# Minibinder variants against a Lentilactobacillus phage tail assembly chaperone

Target, the chaperone or possibly one domain of it: MAQVNISDFLAENVDSEPATEEVHFKRFKSPFIIKEITNDENDAIQKQATTRHFDKVTRQVVEQTDPAKYAELLVAKSVVQPDLNNAELQKSYGAIAKPTELLKKMLKFSEMNTLSTKVQELSGIGVGLDEVADDVKK

Starting minibinder: STSEERRERALRRYLRQYEEVADEMERKIRRARRRIKSPDERKRAIKRIEQKAWFEYWKIKLAYENAQ

A model of the two together, with the target as the first chain:
């Protein structure tokens, strides 16, 4: 039985490189490369996609997350190849500086769905939601 | 009128799919509240359920936009 050494978990002894994956589309000579999203990146994206306002009637802060904005930002953040901030790339698609809009211009609907699925799988979105069939309905 | 009929069908499909995702998310959240006793663990599970549902909403929105 192996002993557990706390040094095995120290930050300097742990590989911090994000997992990556190639995504191949026929229309492109080179593959897209996506990376795993960190907890900090996910938190920042959720905050960016969430609006807050004060409801004067209930006297409470109301938070509202835009699902599409969240998903678009997360997928765009996952793409490390091509570099969506590259000026030449942006210009070739109509001088589109926003990574989310650039990606929508570059990809067909089916390609975006494929990319989204791969991003979700790589970042573990939906993992661990294994469940028995919904037993409440019975 | 044919164009109007096509837009109407696309909207109805979008709304139906949206309801299906919302219903599934709500069922999973109810189950998490029932089965997970730790408040911290329960909160994390609900966030993961919502996160998955948000991607499903985006997929439905993309399909609706593509049908326009």
């Amino acid at each position: 039985m192996a002993q557990v050494n706390i040094s095995d978990f120290l930050a300097e002894n742990v590989d911090s490189e994000p997992a990556t994956e190639e995504v191949h589309f026929k229309r492109f000579k080179s593959p897209f490369i996506i990376k795993e999203i960190t907890n900090d990146e996910n938190d920042a994206i959720q905050k960016q996609a969430t609006t807050r306002h004060f409801d004067k009637v209930t006297r409470q802060v109301v938070e509202q997350t835009d699902p599409a904005k969240y998903a678009e930002l997360l997928v765009a953040k996952s793409v490390v190849q091509p570099d969506l901030n590259n000026a030449e790339l942006q210009k070739s698609y109509g001088a589109i500086a926003k990574p989310t809009e650039l990606l929508k211009k570059m990809l067909k609907f089916s390609e975006m769905n494929t990319l989204s699925t791969k991003v979700q799988e790589l970042s573990g979105i939906g993992v661990g939601l294994d469940e028995v069939a919904d037993d409440v309905k019975k | 009128s044919t164009s109007e009929e096509r837009r109407e069908r696309a909207l109805r499909r979008y709304l139906r799919q949206y309801e299906e995702v919302a219903d599934e998310m709500e069922r999973k959240i109810r189950r998490a509240r029932r089965r997970i006793k730790s408040p911290d663990e329960r909160k994390r599970a609900i966030k993961r359920i919502e996160q998955k549902a948000w991607f499903e909403y985006w997929k439905i929105k993309l399909a609706y936009e593509n049908a326009q």

All structures and effects described here come from computational prediction, not from measurement.

## Helix 2 and the target's F109 patch

The first variant combines K52M and L62F on binder helix 2. K52 hydrogen-bonds to target Q120 and lies against I125 and G126, while L62 rests on target F109. Compared with the starting design, which serves as the template, the variant is predicted to bind far more weakly. It has no reliable placement on the target. Methionine cannot replace lysine's hydrogen bond and phenylalanine may crowd F109, so either could be responsible.

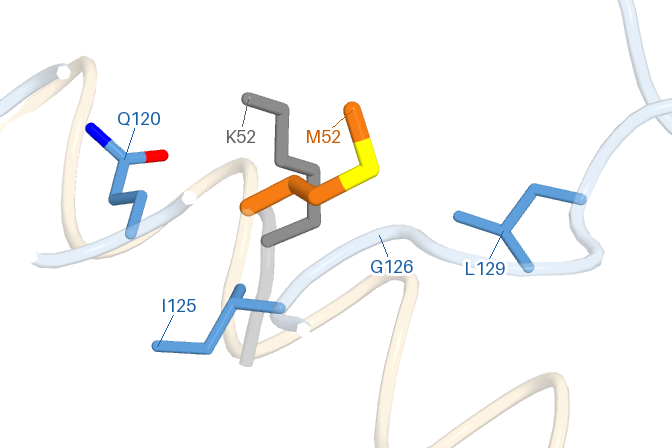
K52M beside target Q120, I125, G126 and L129, with the old side chain gray, the new one orange and target residues blue. Throughout, dashed lines are the polar contacts of just the one model drawn; the text goes by what most predictions agree on, which may be fewer bonds.

R48G removes a side chain that grazes target G124 and L129, and K52Y again replaces the partner of target Q120. In the prediction, the pair appears to impair binding. The binding mode becomes uncertain. Glycine tends to destabilize helices, and a rigid ring may not reach Q120 as lysine does.

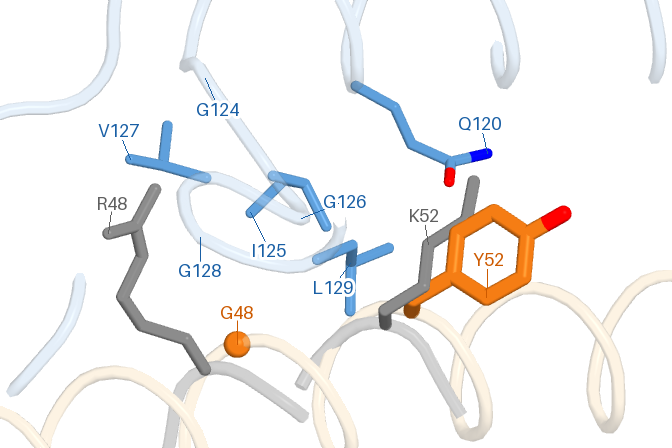
K52Y and R48G near target Q120 and the G124–L129 stretch.

R34E changes a helix 1 position with no persistent target contact. Its companion, Q51N, shortens a residue that hydrogen-bonds to target N42 and Y70 and leans on Y70 and I125. With these substitutions, the modelled interaction is severely undermined, and no dependable complex emerges. Asparagine may fall short of those partners, although the charge reversal at 34 could also matter.

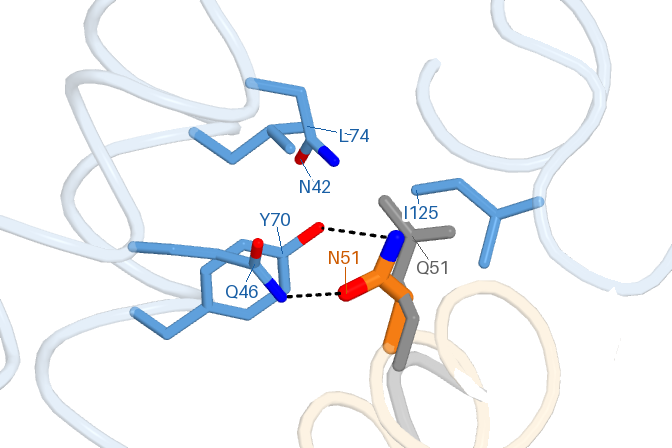
Q51N with target N42, Q46, Y70, L74 and I125.

R35V alters another helix 1 residue without a lasting contact, while L62F again enlarges the leucine against target F109. The combination is expected to strongly disfavor complex formation. The binder's position is unresolved. Recurrence of L62F casts suspicion on it, but valine is also a poor helix former.

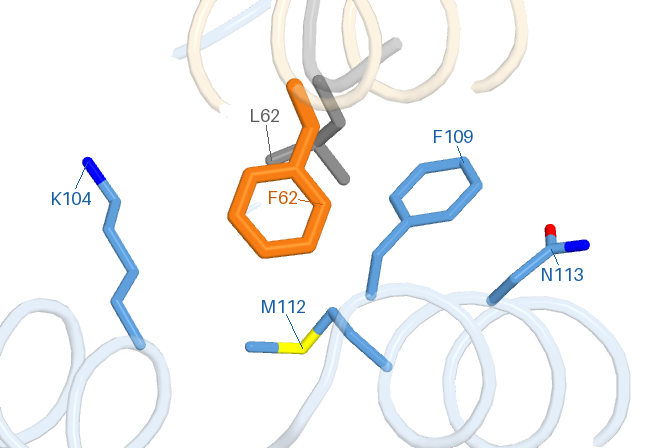
L62F among target K104, F109, M112 and N113.

R48V replaces the arginine skimming target G124 and L129, and A63L enlarges an alanine that touches target F109. The prediction marks this as probably a much worse binder, with no clear docking arrangement. Alanine may fit against F109 because it is small, and the branched valine may strain the helix.

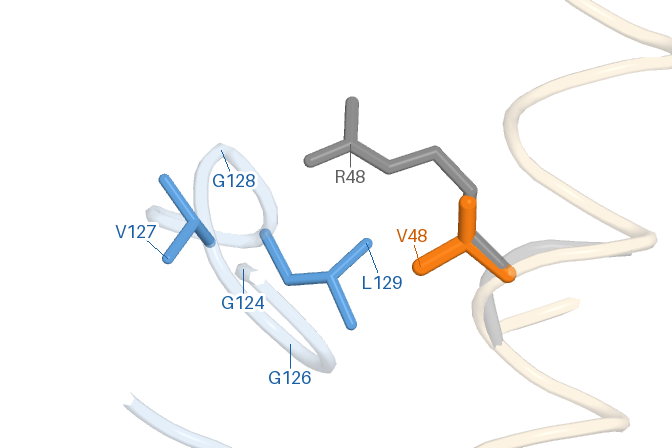
R48V, with the variant laid onto the earlier design's pose, beside target G124 and G126–L129.

R48Y and A63F put aromatic rings at the same two sites, facing the target's G124–L129 loop and F109 respectively. Against the template, predicted binding is much weaker. Again no trustworthy arrangement is found, consistent with limited room at 63, though the tyrosine's share is unknown.

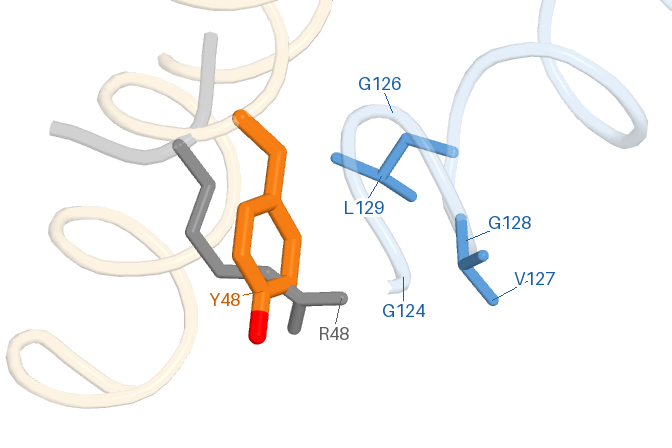
R48Y near target G124 and G126–L129.

R34Y changes the non-contacting arginine on helix 1, and K61Y replaces a lysine resting on target A68. They appear to have essentially no effect on modelled binding. Neither tyrosine holds a steady contact, while binder R31 now touches target V136 and binder K52 reaches target L129. The A68 contact of K61 seems dispensable, and the starting design remains the template.

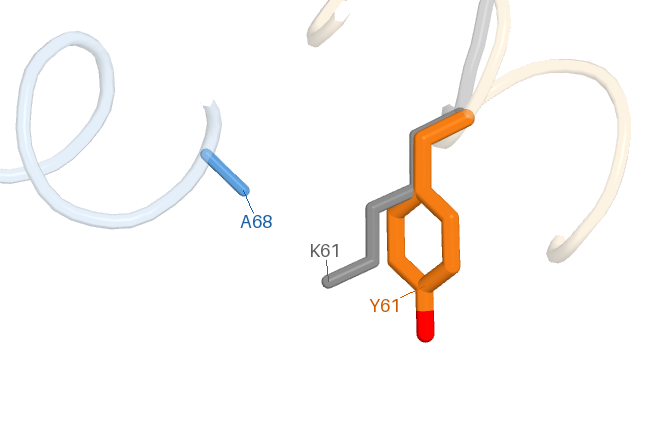
K61Y and target A68.

## The target's T65–V75 surface and the loop around G126

R48Q replaces the arginine at the edge of target G124 and L129. W54Y trims a tryptophan lying across target Q46, T65, P67 and Y70. Due to this pair, the predicted interaction is greatly reinforced, and the variant becomes the template.

Q48 hydrogen-bonds to the backbone of target G126 and sits against L129. Y54 keeps T65, P67 and Y70 but leaves Q46, and binder R31 gains a salt bridge to target D134. Meanwhile binder Q51 and K52 slip off target I125, and binder F55 off target Y70. Glutamine's amide suits a glycine-rich loop with exposed backbone, and the smaller ring may seat more easily, but neither substitution is tested alone.

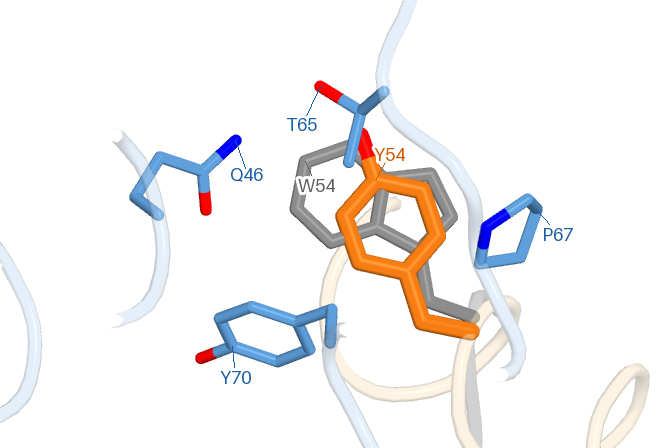
W54Y against target Q46, T65, P67 and Y70.

K28L changes a helix 1 lysine touching target V132, and K61E reverses a charge that only brushes target A68. Together they likely disfavor the modelled complex. L28 contacts both V132 and A133, E61 stays marginal, and binder R31, Q48 and K52 add contacts with target D135, the G124 backbone and L129 respectively. These gains do not explain the decline. Losing positive charge near an acidic target tail might.

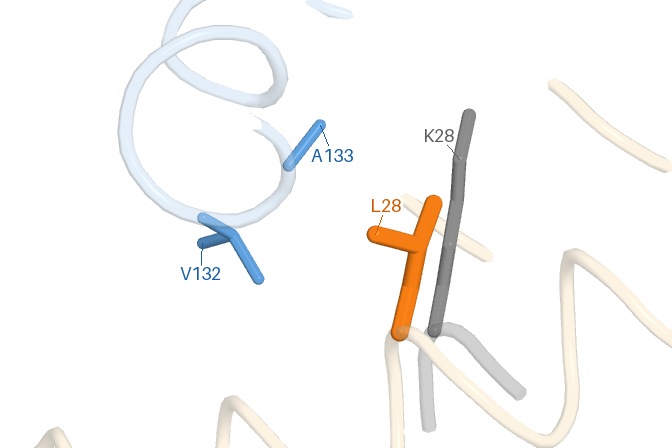
K28L with target V132 and A133.

L62F, at the contact with target F109, is now paired with E65A, which removes a salt bridge to target K104. The expected result is a far worse binder. It cannot be placed with confidence, plausibly because a charge pair disappears while the neighboring patch becomes crowded.

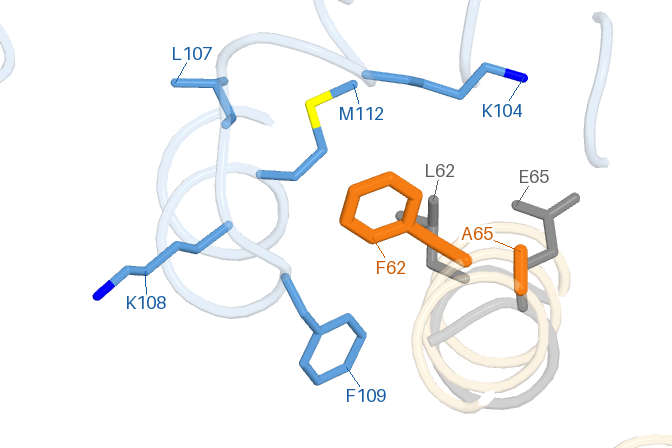
L62F and E65A facing target K104, L107, K108, F109 and M112.

Y54L removes the ring over target T65, P67 and Y70. W58F shrinks a tryptophan nestled among target A68, A71, E72, V75, M112 and S116. Relative to the template, this variant is computed to bind much less tightly.

L54 keeps the same neighbors, but F58 no longer reaches V75. Binder K59 gains a hydrogen bond to target T117, while binder R31 loses its salt bridge, K52 its bond to target Q120, and Q51 its packing against target Y70. Smaller side chains probably underfill this surface and let the helix shift.

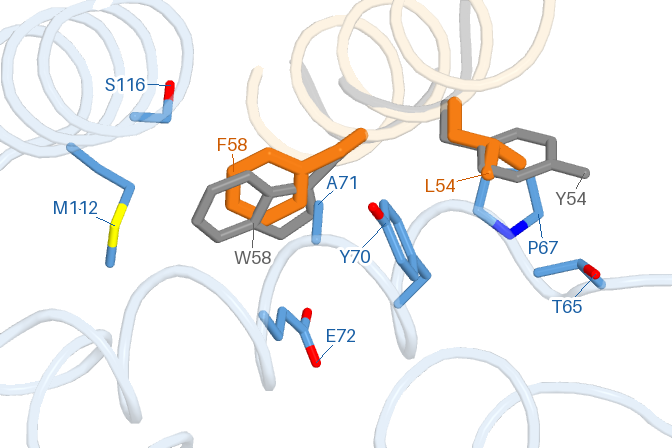
W58F and Y54L with target T65, P67, Y70, A71, E72, M112 and S116.

F55L reduces a ring surrounded by target A71, L74, V75, Q120 and I125, while A63M lengthens the alanine at target F109. The pair appears to impair predicted binding severely, leaving no well-defined complex. Leucine may leave a cavity in this largely hydrophobic pocket, and methionine may be too big at 63, as leucine and phenylalanine may have been.

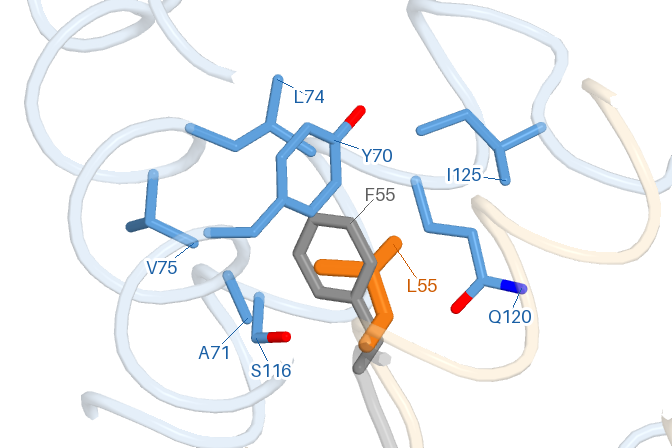
F55L amid target Y70, A71, L74, V75, S116, Q120 and I125.

## Helix 1 and the target's C-terminal tail

L15K changes a helix 1 residue with no regular target contact, and A45M extends a helix 2 alanine that just reaches target L129. With both in place, the computed interaction is reinforced, and this variant takes over as the template.

K15 stays clear of the target, whereas M45 spreads across target G128, L129, E131 and V132. Binder R35 gains a hydrogen bond to the target A133 backbone, and binder K52 takes up contact with L129 as binder I49 loses it. A flexible nonpolar side chain suits the tail's leucine and valine, making A45M the likelier contributor, though it is not isolated.

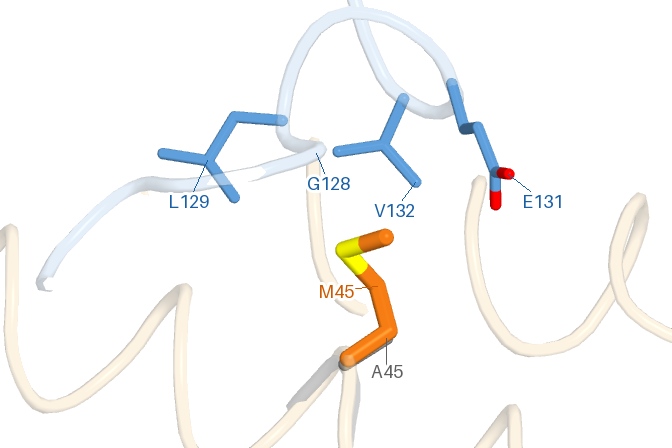
A45M alongside target G128, L129, E131 and V132.

K59F and K61E replace lysines with only glancing contacts, K59 with target F109 and N113, and K61 with target A68. The prediction is that they disfavor complex formation. F59 settles on target N113 and S116 and E61 remains peripheral, but binder W58 loses S116 and the salt bridge from binder R31 to target D134 breaks. The new ring may compete with W58, although K61E also featured in an earlier predicted decline.

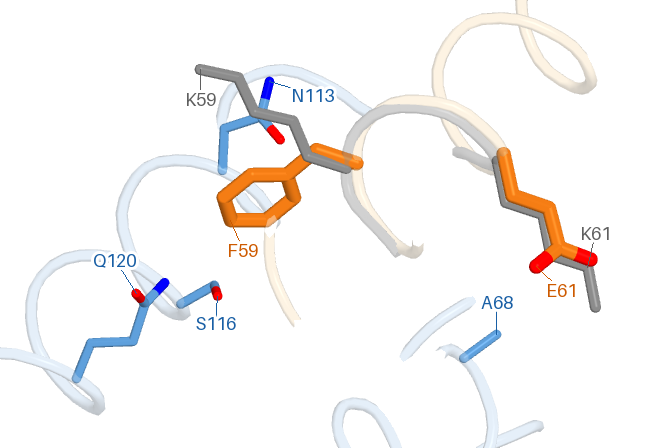
K59F and K61E with target A68, N113, S116 and Q120.

R12A and E20A remove two charged helix 1 side chains, neither in steady contact with the target. In the model, this is probably a neutral change. The alanines make no lasting contacts either, and the result fits their helix-friendly character and the unchanged net charge. The template is kept.

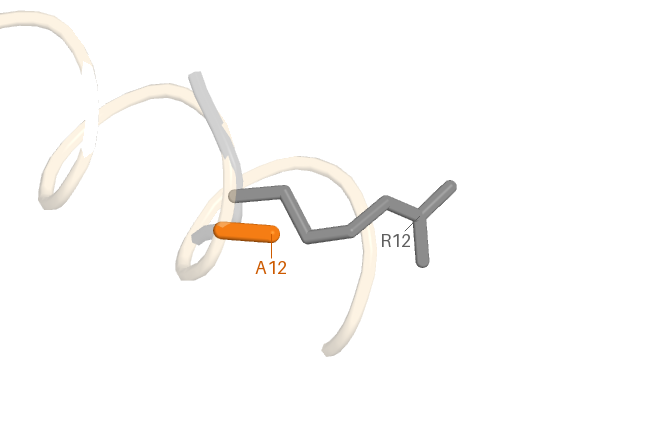
R12A, with no target residue close enough to be drawn.

K28L, at the contact with target V132, is now combined with K59F, on the fringe of target F109 and N113. Set against the template, the variant has far weaker predicted binding.

L28 adds target A133, F59 contacts target M112, N113 and S116, and binder I49 regains target L129. However, binder R31 lets go of target D134, and binder R35 loses its hydrogen bond to the target E131 backbone. The extra nonpolar contact seems not to repay the loss of polar links and positive charge near the tail.

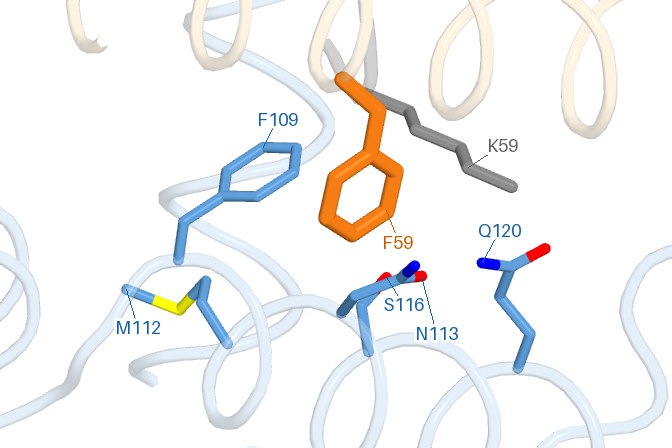
K59F near target F109, M112, N113, S116 and Q120.

## The nonpolar face of helix 2

Y54L and W58M remove both the ring over target T65, P67 and Y70 and the ring spanning target A68, A71, E72, V75, M112 and S116. Modelled binding appears to be greatly impaired.

L54 loses T65, and M58 retains only A71, E72 and V75. Binder K61 forms a salt bridge with target E72 but also approaches the like-charged target K104, which binder L62 now touches. Methionine seems unable to bridge the two target helices as the broad tryptophan does, though Y54L may share the blame.

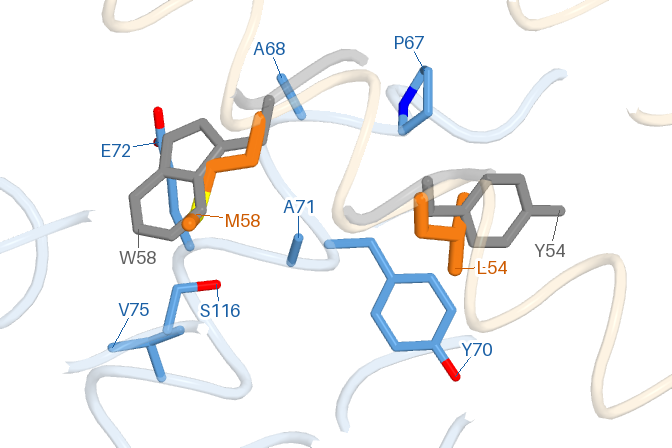
W58M and Y54L with target P67, A68, Y70, A71, E72, V75 and S116.

M45R puts a charge where methionine covers target G128, L129, E131 and V132, and L62F enlarges the leucine at target F109. Due to these substitutions, the predicted interaction is heavily undermined. The complex is too uncertain for contacts to be read. Arginine may suit L129 and V132 poorly, but every variant with L62F shares this result, so the cost of M45R is unknown.

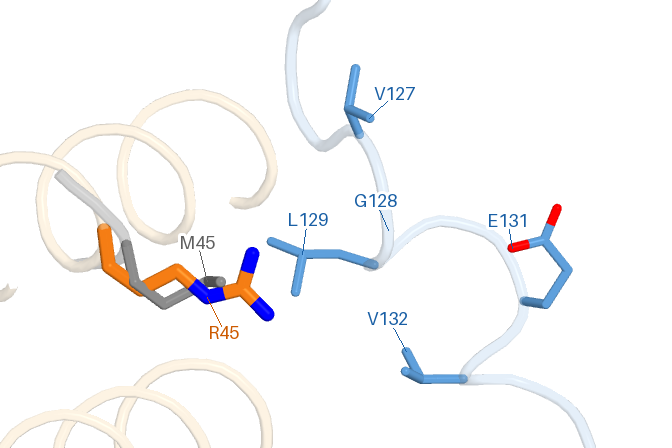
M45R beside target V127, G128, L129, E131 and V132.

I49S replaces an isoleucine resting on target V132, and Y54F takes the hydroxyl off the ring over target T65, P67 and Y70. The computed outcome is that they strongly disfavor complex formation. F54 preserves those contacts, while S49 merely skims target L129. Binder K28 loses target V132, and binder R31 loses both its bond to the V132 backbone and its packing on target D134. This suggests that I49 helps seat the tail, although a role for the hydroxyl cannot be excluded.

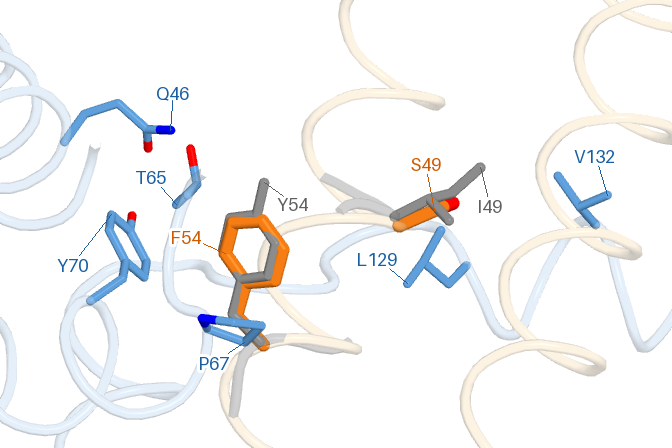
Y54F and I49S with target Q46, T65, P67, Y70, L129 and V132.

## The resulting complex

The best design carries R48Q and W54Y together with L15K and A45M. It has a confidently modelled interface and is predicted to bind far better than the start.

Final sequence: STSEERRERALRRYKRQYEEVADEMERKIRRARRRIKSPDERKRMIKQIEQKAYFEYWKIKLAYENAQ

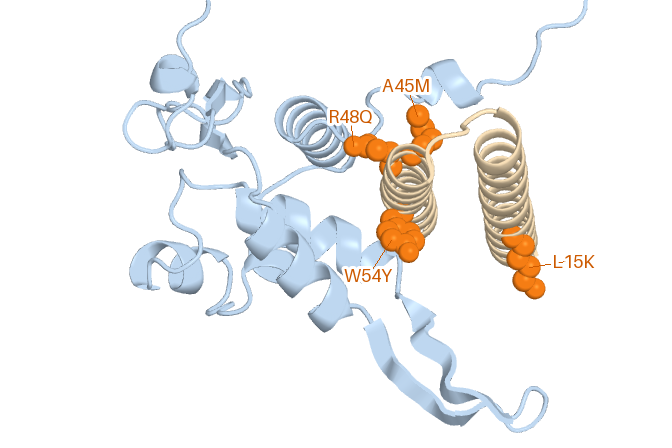
The whole final complex, with the target pale blue, the binder pale orange and side chains that differ from the start as orange spheres.

## What the target wants

The predictions favor an aromatic core on binder helix 2: Y54 over target T65, P67 and Y70, F55 in the pocket by target L74, V75 and I125, and W58 reaching from target A68 to M112. Polar side chains flank it, with binder Q51 bonding to target N42 and Y70, K52 to target Q120, and E65 pairing with target K104. At target F109, they favor keeping the binder's L62 and small A63.

Along the target's tail, the favored design offers Q48 to the G126 backbone and nonpolar M45 and I49 to the L129–V132 stretch. Helix 1 supplies positive side chains, with K28 on target V132, and R31 and R35 pairing with target D134 and D135. Binder positions 12, 20 and 34 look more tolerant.

Because substitutions come in pairs, individual assignments remain inferences. With that caveat, the predictions argue against shrinking binder positions 49, 51, 55 or 58, losing the ring at 54, enlarging 62 or 63, placing glutamate at 61, and trading the lysines at 28, 52 and 59 for hydrophobic residues.